User: The target is the molybdopterin synthase sulfur carrier subunit from Acetobacteraceae.

Target sequence: MPRIELEYFAQLGEQAGRRAETRETSETTAAALYEELRAAYGFALPVGQMRVAVNAAFRPWTQSLKEGDHVVFIPPVSGG

Starting antibody Fv: VH: QVQLQQPGAELVKPGASVKLSCKASGYISSVSTSNWVKQRPGQGLEWIGNIYPPKGDTNYNEKFKRKATLTVDTSSSTAYMQLSSLTSDDSAVYYCVRLVVGPEFYFYWGQGTLVTVSA VL: DIVMTQAAPSVSVTPGESVSISCRSSKSSDDEDEVIGLYWFLQRPGQSPQLLIYRASNRASGVPDRFSGSGSGTAFTLRISRVEAEDVGVYYCLQISDGLMTFGAGTKLELK

Folding the sequences together gives this model.
Amino acid sequence: MPRIELEYFAQLGEQAGRRAETRETSETTAAALYEELRAAYGFALPVGQMRVAVNAAFRPWTQSLKEGDHVVFIPPVSGG
Amino acid sequence: QVQLQQPGAELVKPGASVKLSCKASGYISSVSTSNWVKQRPGQGLEWIGNIYPPKGDTNYNEKFKRKATLTVDTSSSTAYMQLSSLTSDDSAVYYCVRLVVGPEFYFYWGQGTLVTVSA
Amino acid sequence: DIVMTQAAPSVSVTPGESVSISCRSSKSSDDEDEVIGLYWFLQRPGQSPQLLIYRASNRASGVPDRFSGSGSGTAFTLRISRVEAEDVGVYYCLQISDGLMTFGAGTKLELK
Repeated sequence: MPRIELEYFAQLGEQAGRRAETRETSETTAAALYEELRAAYGFALPVGQMRVAVNAAFRPWTQSLKEGDHVVFIPPVSGG
Repeated sequence: QVQLQQPGAELVKPGASVKLSCKASGYISSVSTSNWVKQRPGQGLEWIGNIYPPKGDTNYNEKFKRKATLTVDTSSSTAYMQLSSLTSDDSAVYYCVRLVVGPEFYFYWGQGTLVTVSA
Repeated sequence: DIVMTQAAPSVSVTPGESVSISCRSSKSSDDEDEVIGLYWFLQRPGQSPQLLIYRASNRASGVPDRFSGSGSGTAFTLRISRVEAEDVGVYYCLQISDGLMTFGAGTKLELK
């Protein structure tokens, strides 16, 4: 199972109770990983309102995950 | 404050190579890439490529694939770009740009190195 | 490969009036990511580029509210109202997609 490095911004960090973690996962895509985390932490944001970055690049939610990938979920920008 | 330090100028001969440096001061998140941008006098900005320092993965603009080689030394917080087989077309300012992931991308620009290729 | 087109190489404006600068992406079929990856920069003479607008419509910290960005899909606009002498320079749009940076050719703003 690949080990994925995760970083959480804004409300995701508050809901997860941590800013970062390393997680072993059987999920093969960024979207599937997010849904696993949603179940674990109760994240409210749907994927459609966010972007994902893998290894510091924006990727489609279908992005395949590999051992050691650094995955970041980018919540929407707060408007004025 | 994060700052990227580049040498101000390099004077090189046609056919030679040059290795440009970009040293970061201050803390920069590992969720970032080191990017290089070319600007010829009076011309626009051209992205050359980037490197993801934790894994060393590179992406190149096809135009520069055989011209530029990107490396990093994470222990010294320094990114490098080697330009090979220099011609007068390579005379330009070269910026290093650190692109950091967050709710927006954060950009840190060096001041640029003026490379002059002169016989 | 993405091409970013700024159709006007220059624009001239009377101080105090408004101007719009256009940018168009060749990536017309995948437009949901175009907004989040679209940035505007000003490069004043002799300086490094300065970020003005991120994610198509959000002003960067310290940027006056007379700068605004708009657009969706493949067409984007930077609007500058009440143009001042300090606004002179070259304006670049930038698309960041899949970690790759693509700049437009730039639009030079000149005062009449």

Expert: Every structure and outcome here is a computed prediction, with no lab measurement behind it.

User: Number each chain sequentially, with H: and L: marking the antibody's heavy and light chains and target residues left bare. Evaluate how L:G37->D affects the starting design.

Expert: It probably outperforms the start and becomes the reference, our best design so far. Glycine has no stable contact, whereas aspartate forms a salt bridge with R51 and rests against F58. Pairing with that positive charge plausibly helps, and H:Y52 also gains a hydrogen bond to H70.

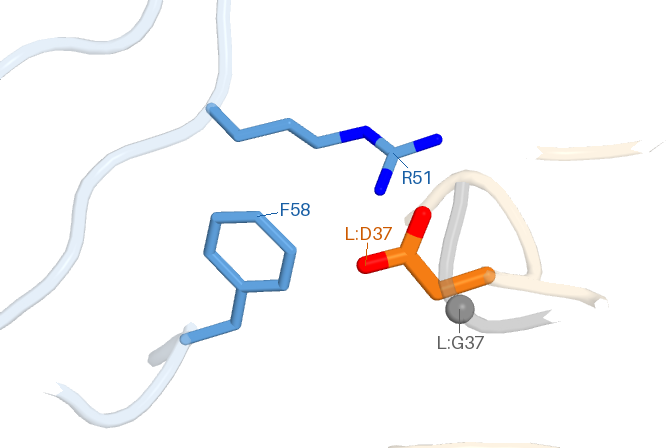
L:G37->D beside R51 and F58, with the old residue gray, the new one orange and target residues blue. Each close-up shows one of several predicted models, with close polar atoms joined by dashes; a bond that most other predictions lack is treated as absent in the text.

User: Do H:Y52->D and L:I36->S together cost us any binding?

Expert: Yes, predicted binding falls sharply. H:Y52 lies against N55 and A56 and hydrogen-bonds to H70, while L:I36 only grazes R51. That makes the lost tyrosine the likelier cause, but the changes come together and the candidate cannot be placed reliably.

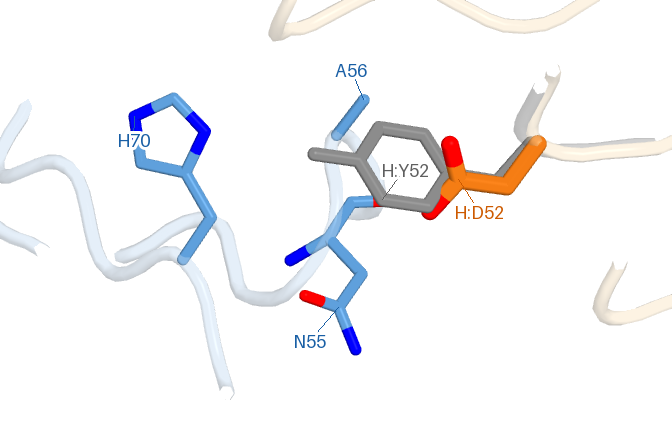
H:Y52->D laid onto the reference pose, with N55, A56 and H70.

User: Would H:V101->I tighten or loosen the grip?

Expert: Tighten it, by prediction, so this becomes the reference. Isoleucine keeps this CDR-H3 position's contacts with F58 and I74 and also reaches A56. Its extra carbon seems to fill the hydrophobic patch better.

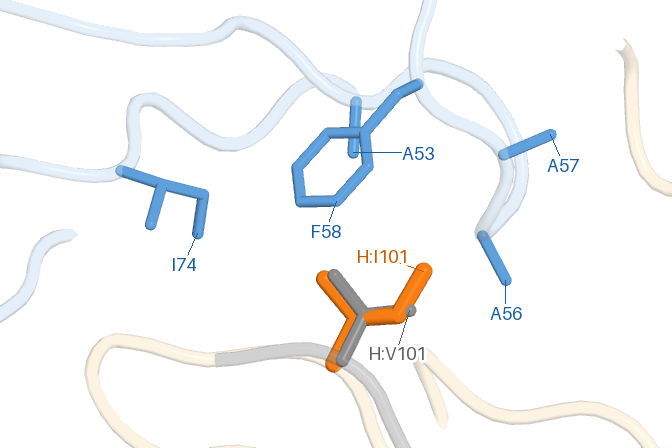
H:V101->I among A53, A56, A57, F58 and I74.

User: How does H:I101->F compare with the reference?

Expert: It probably underperforms. The ring keeps A56 and F58 and adds A53 and A57, but gives up I74. Its shape may suit the patch less well despite the wider reach.

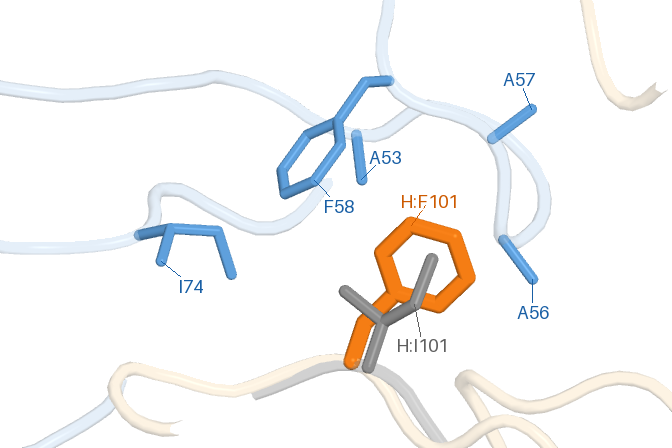
H:I101->F among A53, A56, A57, F58 and I74.

User: Is there a cost to L:D37->W with L:Y54->N?

Expert: Yes, a large predicted loss. Tryptophan touches R51 and F58 but cannot form the salt bridge, and asparagine loses the framework tyrosine's contact with V77, although H:E104 now meets that valine. Either change could be responsible.

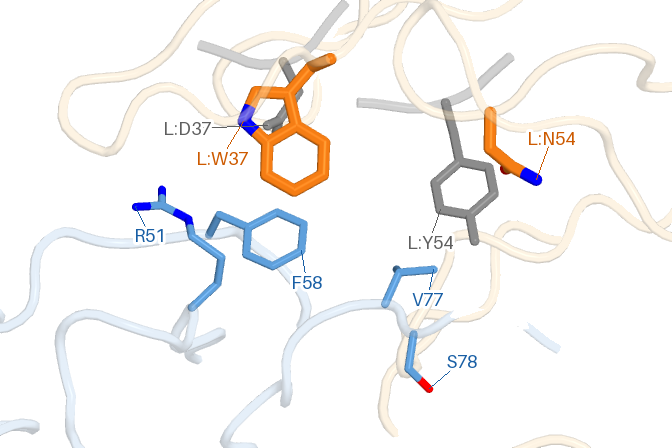
L:D37->W and L:Y54->N with R51, F58, V77 and S78.

User: Would H:P103->S with L:V35->Q tighten or loosen the grip?

Expert: It is expected to loosen greatly. Serine loses the proline's contact with F9 and may make CDR-H3 more flexible, while L:35 skims R51 either way. The H:Y52 hydrogen bond to H70 also disappears, though L:D98 gains a salt bridge with R59. The two changes' effects cannot be separated.

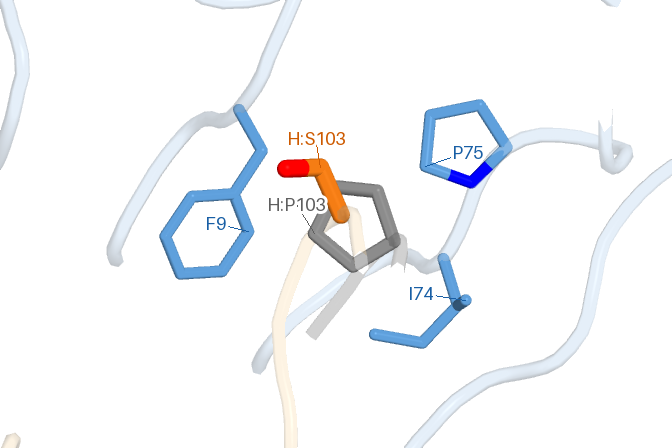
H:P103->S near F9, I74 and P75.

User: Evaluate H:V31->N with H:P103->E.

Expert: This candidate probably matches the reference, which stays. In CDR-H1, asparagine trades nonpolar contacts with A56 and V72 for hydrogen bonds to E7 and H70. Glutamate keeps the F9 contact and pairs with R19. The light chain gains bonds to F58 and R59, but H:Y52 loses its hydrogen bond to H70, so gains and losses may cancel.

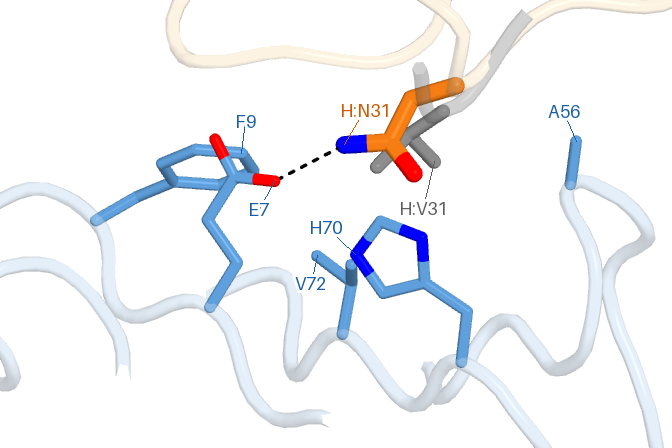
H:V31->N with E7, F9, A56, H70 and V72.

User: Does H:I101->L cost anything?

Expert: No, predicted binding holds, though the reference keeps isoleucine. Leucine retains A56 and F58 without I74, suggesting that aliphatic character and size matter more than that particular contact.

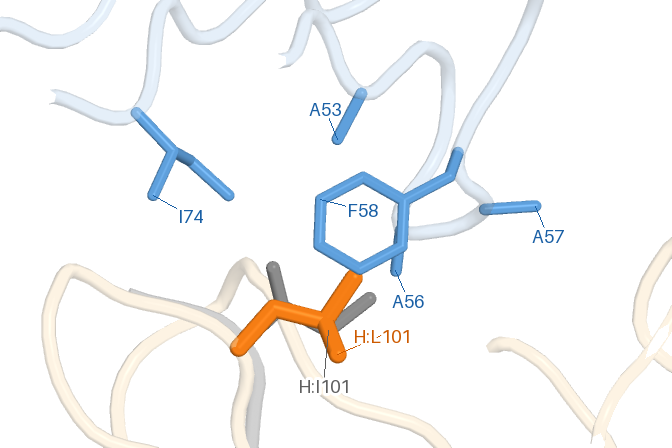
H:I101->L among A53, A56, A57, F58 and I74.

User: Would H:Y52->L tighten or loosen the hold?

Expert: Loosen it severely, the prediction says, leaving no reliable bound arrangement. Leucine is hydrophobic but has neither a flat ring nor a hydroxyl. This lone change suggests that the CDR-H2 tyrosine's fit against N55, A56 and H70 anchors the interface.

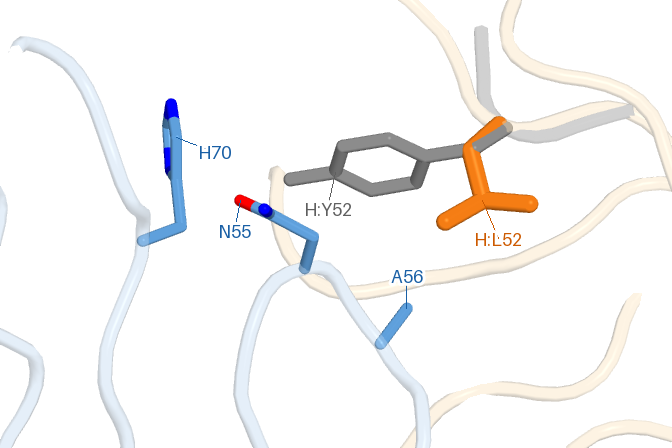
H:Y52->L with N55, A56 and H70.

User: How does H:F105->R fare against the reference?

Expert: It probably underperforms by a wide margin. Arginine lies against F58 as phenylalanine does, but the salt bridge between L:D37 and R51 is lost. The added positive charge may disturb that pairing.

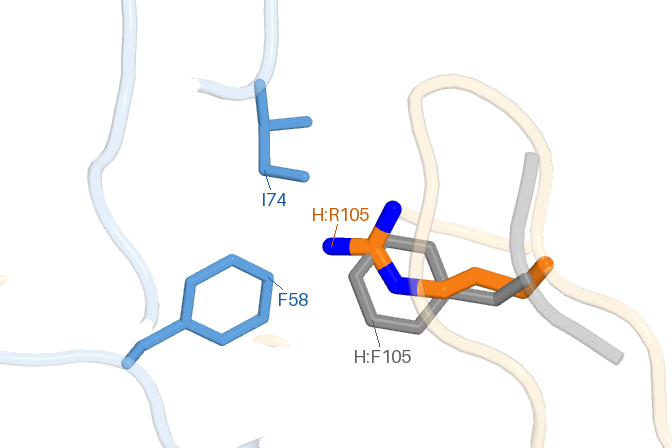
H:F105->R beside F58 and I74.

User: Do H:F105->D and L:E32->D cost us binding?

Expert: No, predicted binding improves, and both enter the reference. H:D105 only brushes F58, and L:32 has no stable contact before or after. Elsewhere, L:V35 settles against F58 and R59, H:I101 trades I74 for A57, and L:N58 eases away from V77. Negative charge may suit a surface bearing R51 and R59, but neither change can be credited alone.

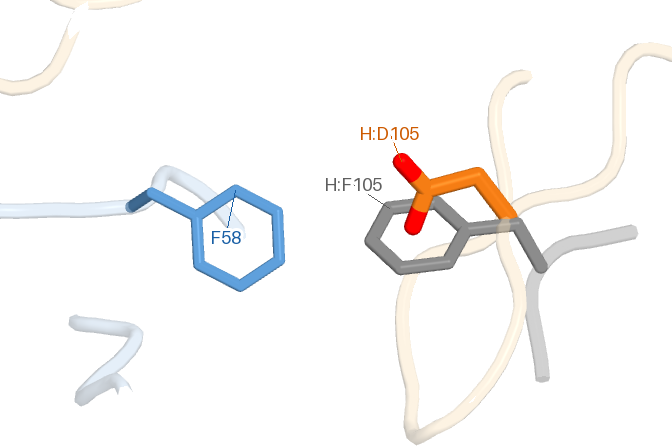
H:F105->D beside F58.

User: Would L:N58->R tighten or loosen the grip?

Expert: Loosen it, as modelled. The CDR-L2 asparagine grazes V77, while arginine finds no lasting partner. Nearby L:R55 shifts from F58 onto the like-charged R51, and H:I101 loses A57, so the harm may be indirect.

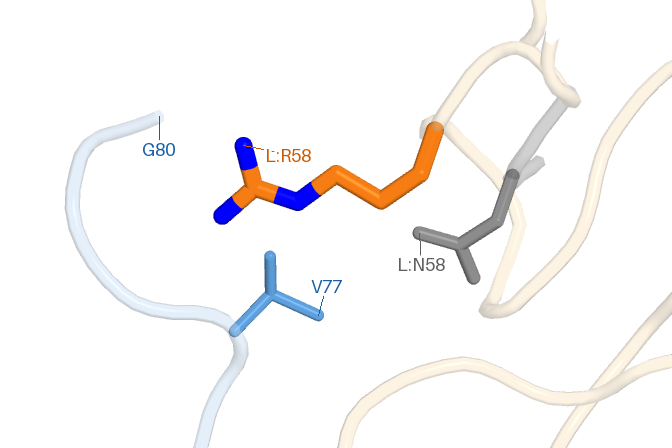
L:N58->R near V77 and G80.

User: Evaluate H:S30->T against the reference.

Expert: It probably performs about the same and is not kept. Serine lightly touches E7 and A56, and threonine only E7, so the extra methyl group seems to find little to do at this edge.

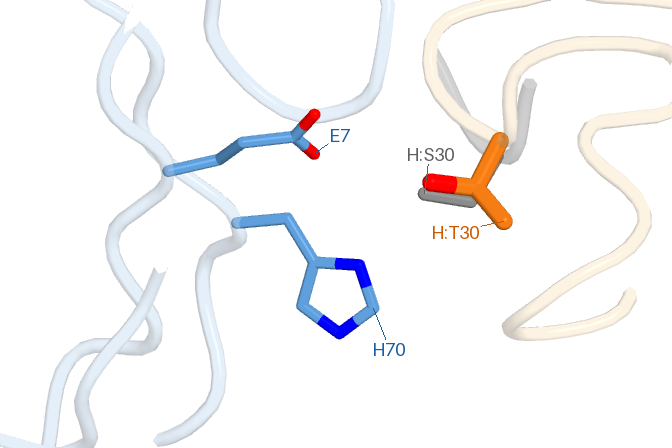
H:S30->T near E7 and H70.

User: Does H:S30->D carry a cost?

Expert: No, binding is expected to hold, and the reference stays. Aspartate merely skims A56 and H70, again suggesting a tolerant, peripheral position.

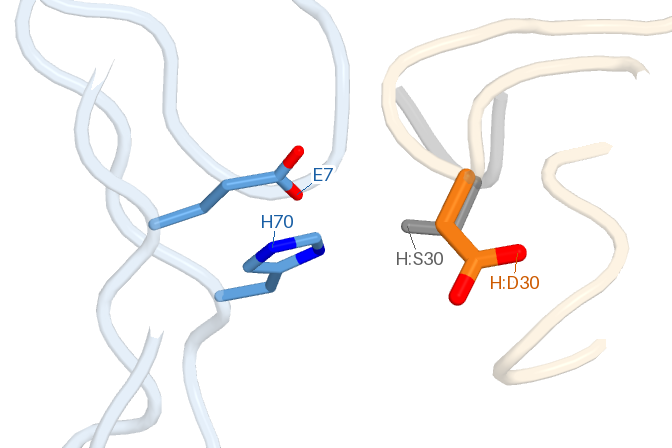
H:S30->D near E7 and H70.

User: Is the grip tighter or looser with H:G102->Y?

Expert: Much looser, by prediction. Glycine sits lightly against F9, F58 and I74. Tyrosine presses on F9, while H:P103 loses that contact and L:V35 loses F58 and P60. The bulk probably displaces neighbouring loops, or CDR-H3 may need glycine's backbone freedom.

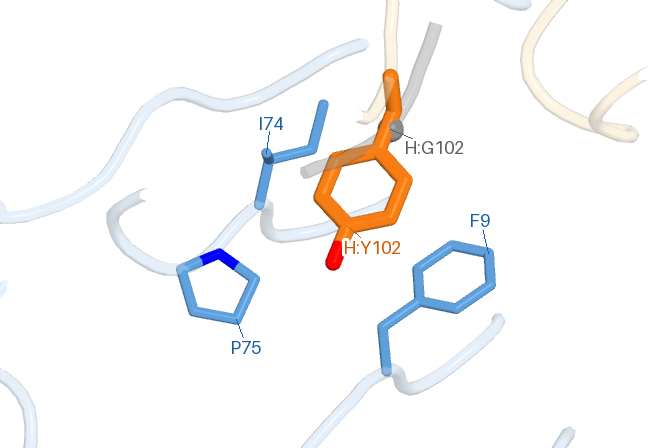
H:G102->Y with F9, I74 and P75.

User: How does H:I101->Y compare with the reference?

Expert: It probably falls far short. Isoleucine nestles against A56, A57 and F58, whereas this candidate has no dependable placement. Together with the phenylalanine result, this suggests that rings fit poorly and that a hydroxyl on the nonpolar patch adds a penalty.

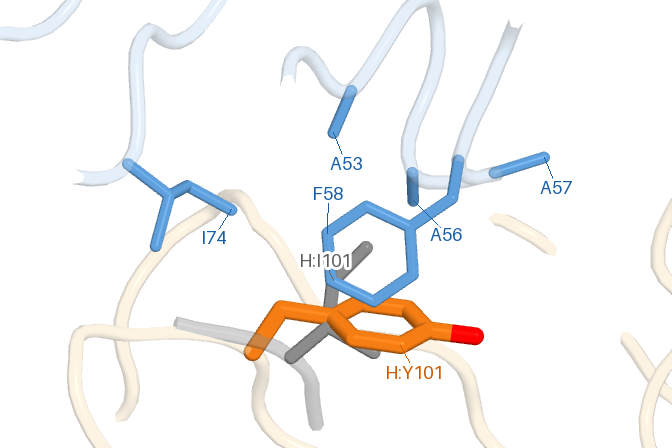
H:I101->Y among A53, A56, A57, F58 and I74.

User: Do we lose anything with H:Y52->A and L:D33->E?

Expert: Yes, predicted binding drops steeply, and no trustworthy complex emerges. Alanine removes the ring and hydroxyl that meet N55, A56 and H70, while L:D33 only grazes P60. The light-chain change is not isolated, but the outcome agrees with the other H:Y52 replacements.

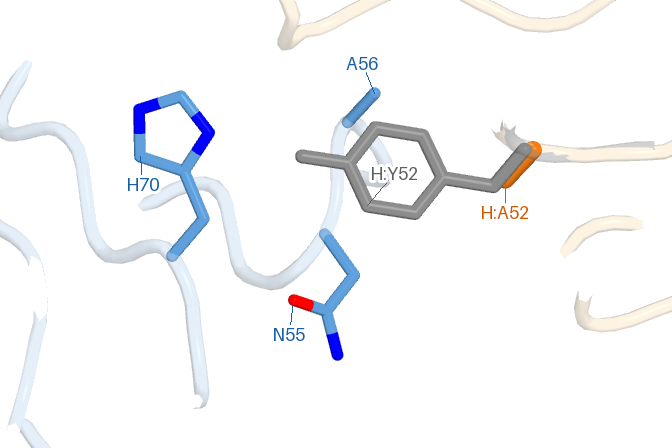
H:Y52->A laid onto the reference pose, with N55, A56 and H70.

User: Which design is best overall, and what does this target want?

Expert: The best carries L:G37->D, H:V101->I, H:F105->D and L:E32->D, and is predicted to be far better than the start, with a confidently modelled interface.

Its sequence: VH: QVQLQQPGAELVKPGASVKLSCKASGYISSVSTSNWVKQRPGQGLEWIGNIYPPKGDTNYNEKFKRKATLTVDTSSSTAYMQLSSLTSDDSAVYYCVRLVIGPEDYFYWGQGTLVTVSA VL: DIVMTQAAPSVSVTPGESVSISCRSSKSSDDDDEVIDLYWFLQRPGQSPQLLIYRASNRASGVPDRFSGSGSGTAFTLRISRVEAEDVGVYYCLQISDGLMTFGAGTKLELK

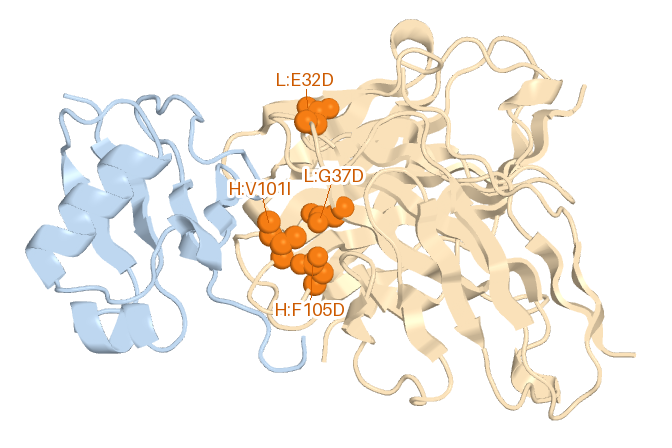
The final complex, with the target pale blue, the binder pale orange and side chains that differ from the start as orange spheres.

The predictions favor tyrosine at H:52 against N55, A56 and H70, isoleucine or leucine at H:101 against A56 and F58, and aspartate at L:37 opposite R51. They also favor aspartates at H:105 and L:32, taken as a pair.

Other contacts support the modelled interface, though their individual worth is untested. H:K55 pairs with D69 and L:D98 with R59, while H:V31 covers A56 and V72, H:P103 meets F9, L:V35 lies along F58 to P60, and L:Y54 rests on V77.

H:30 appears tolerant. The predictions disfavor replacing H:Y52, placing aromatic rings at H:101 or tyrosine at H:102, and adding arginine at H:105 or L:58.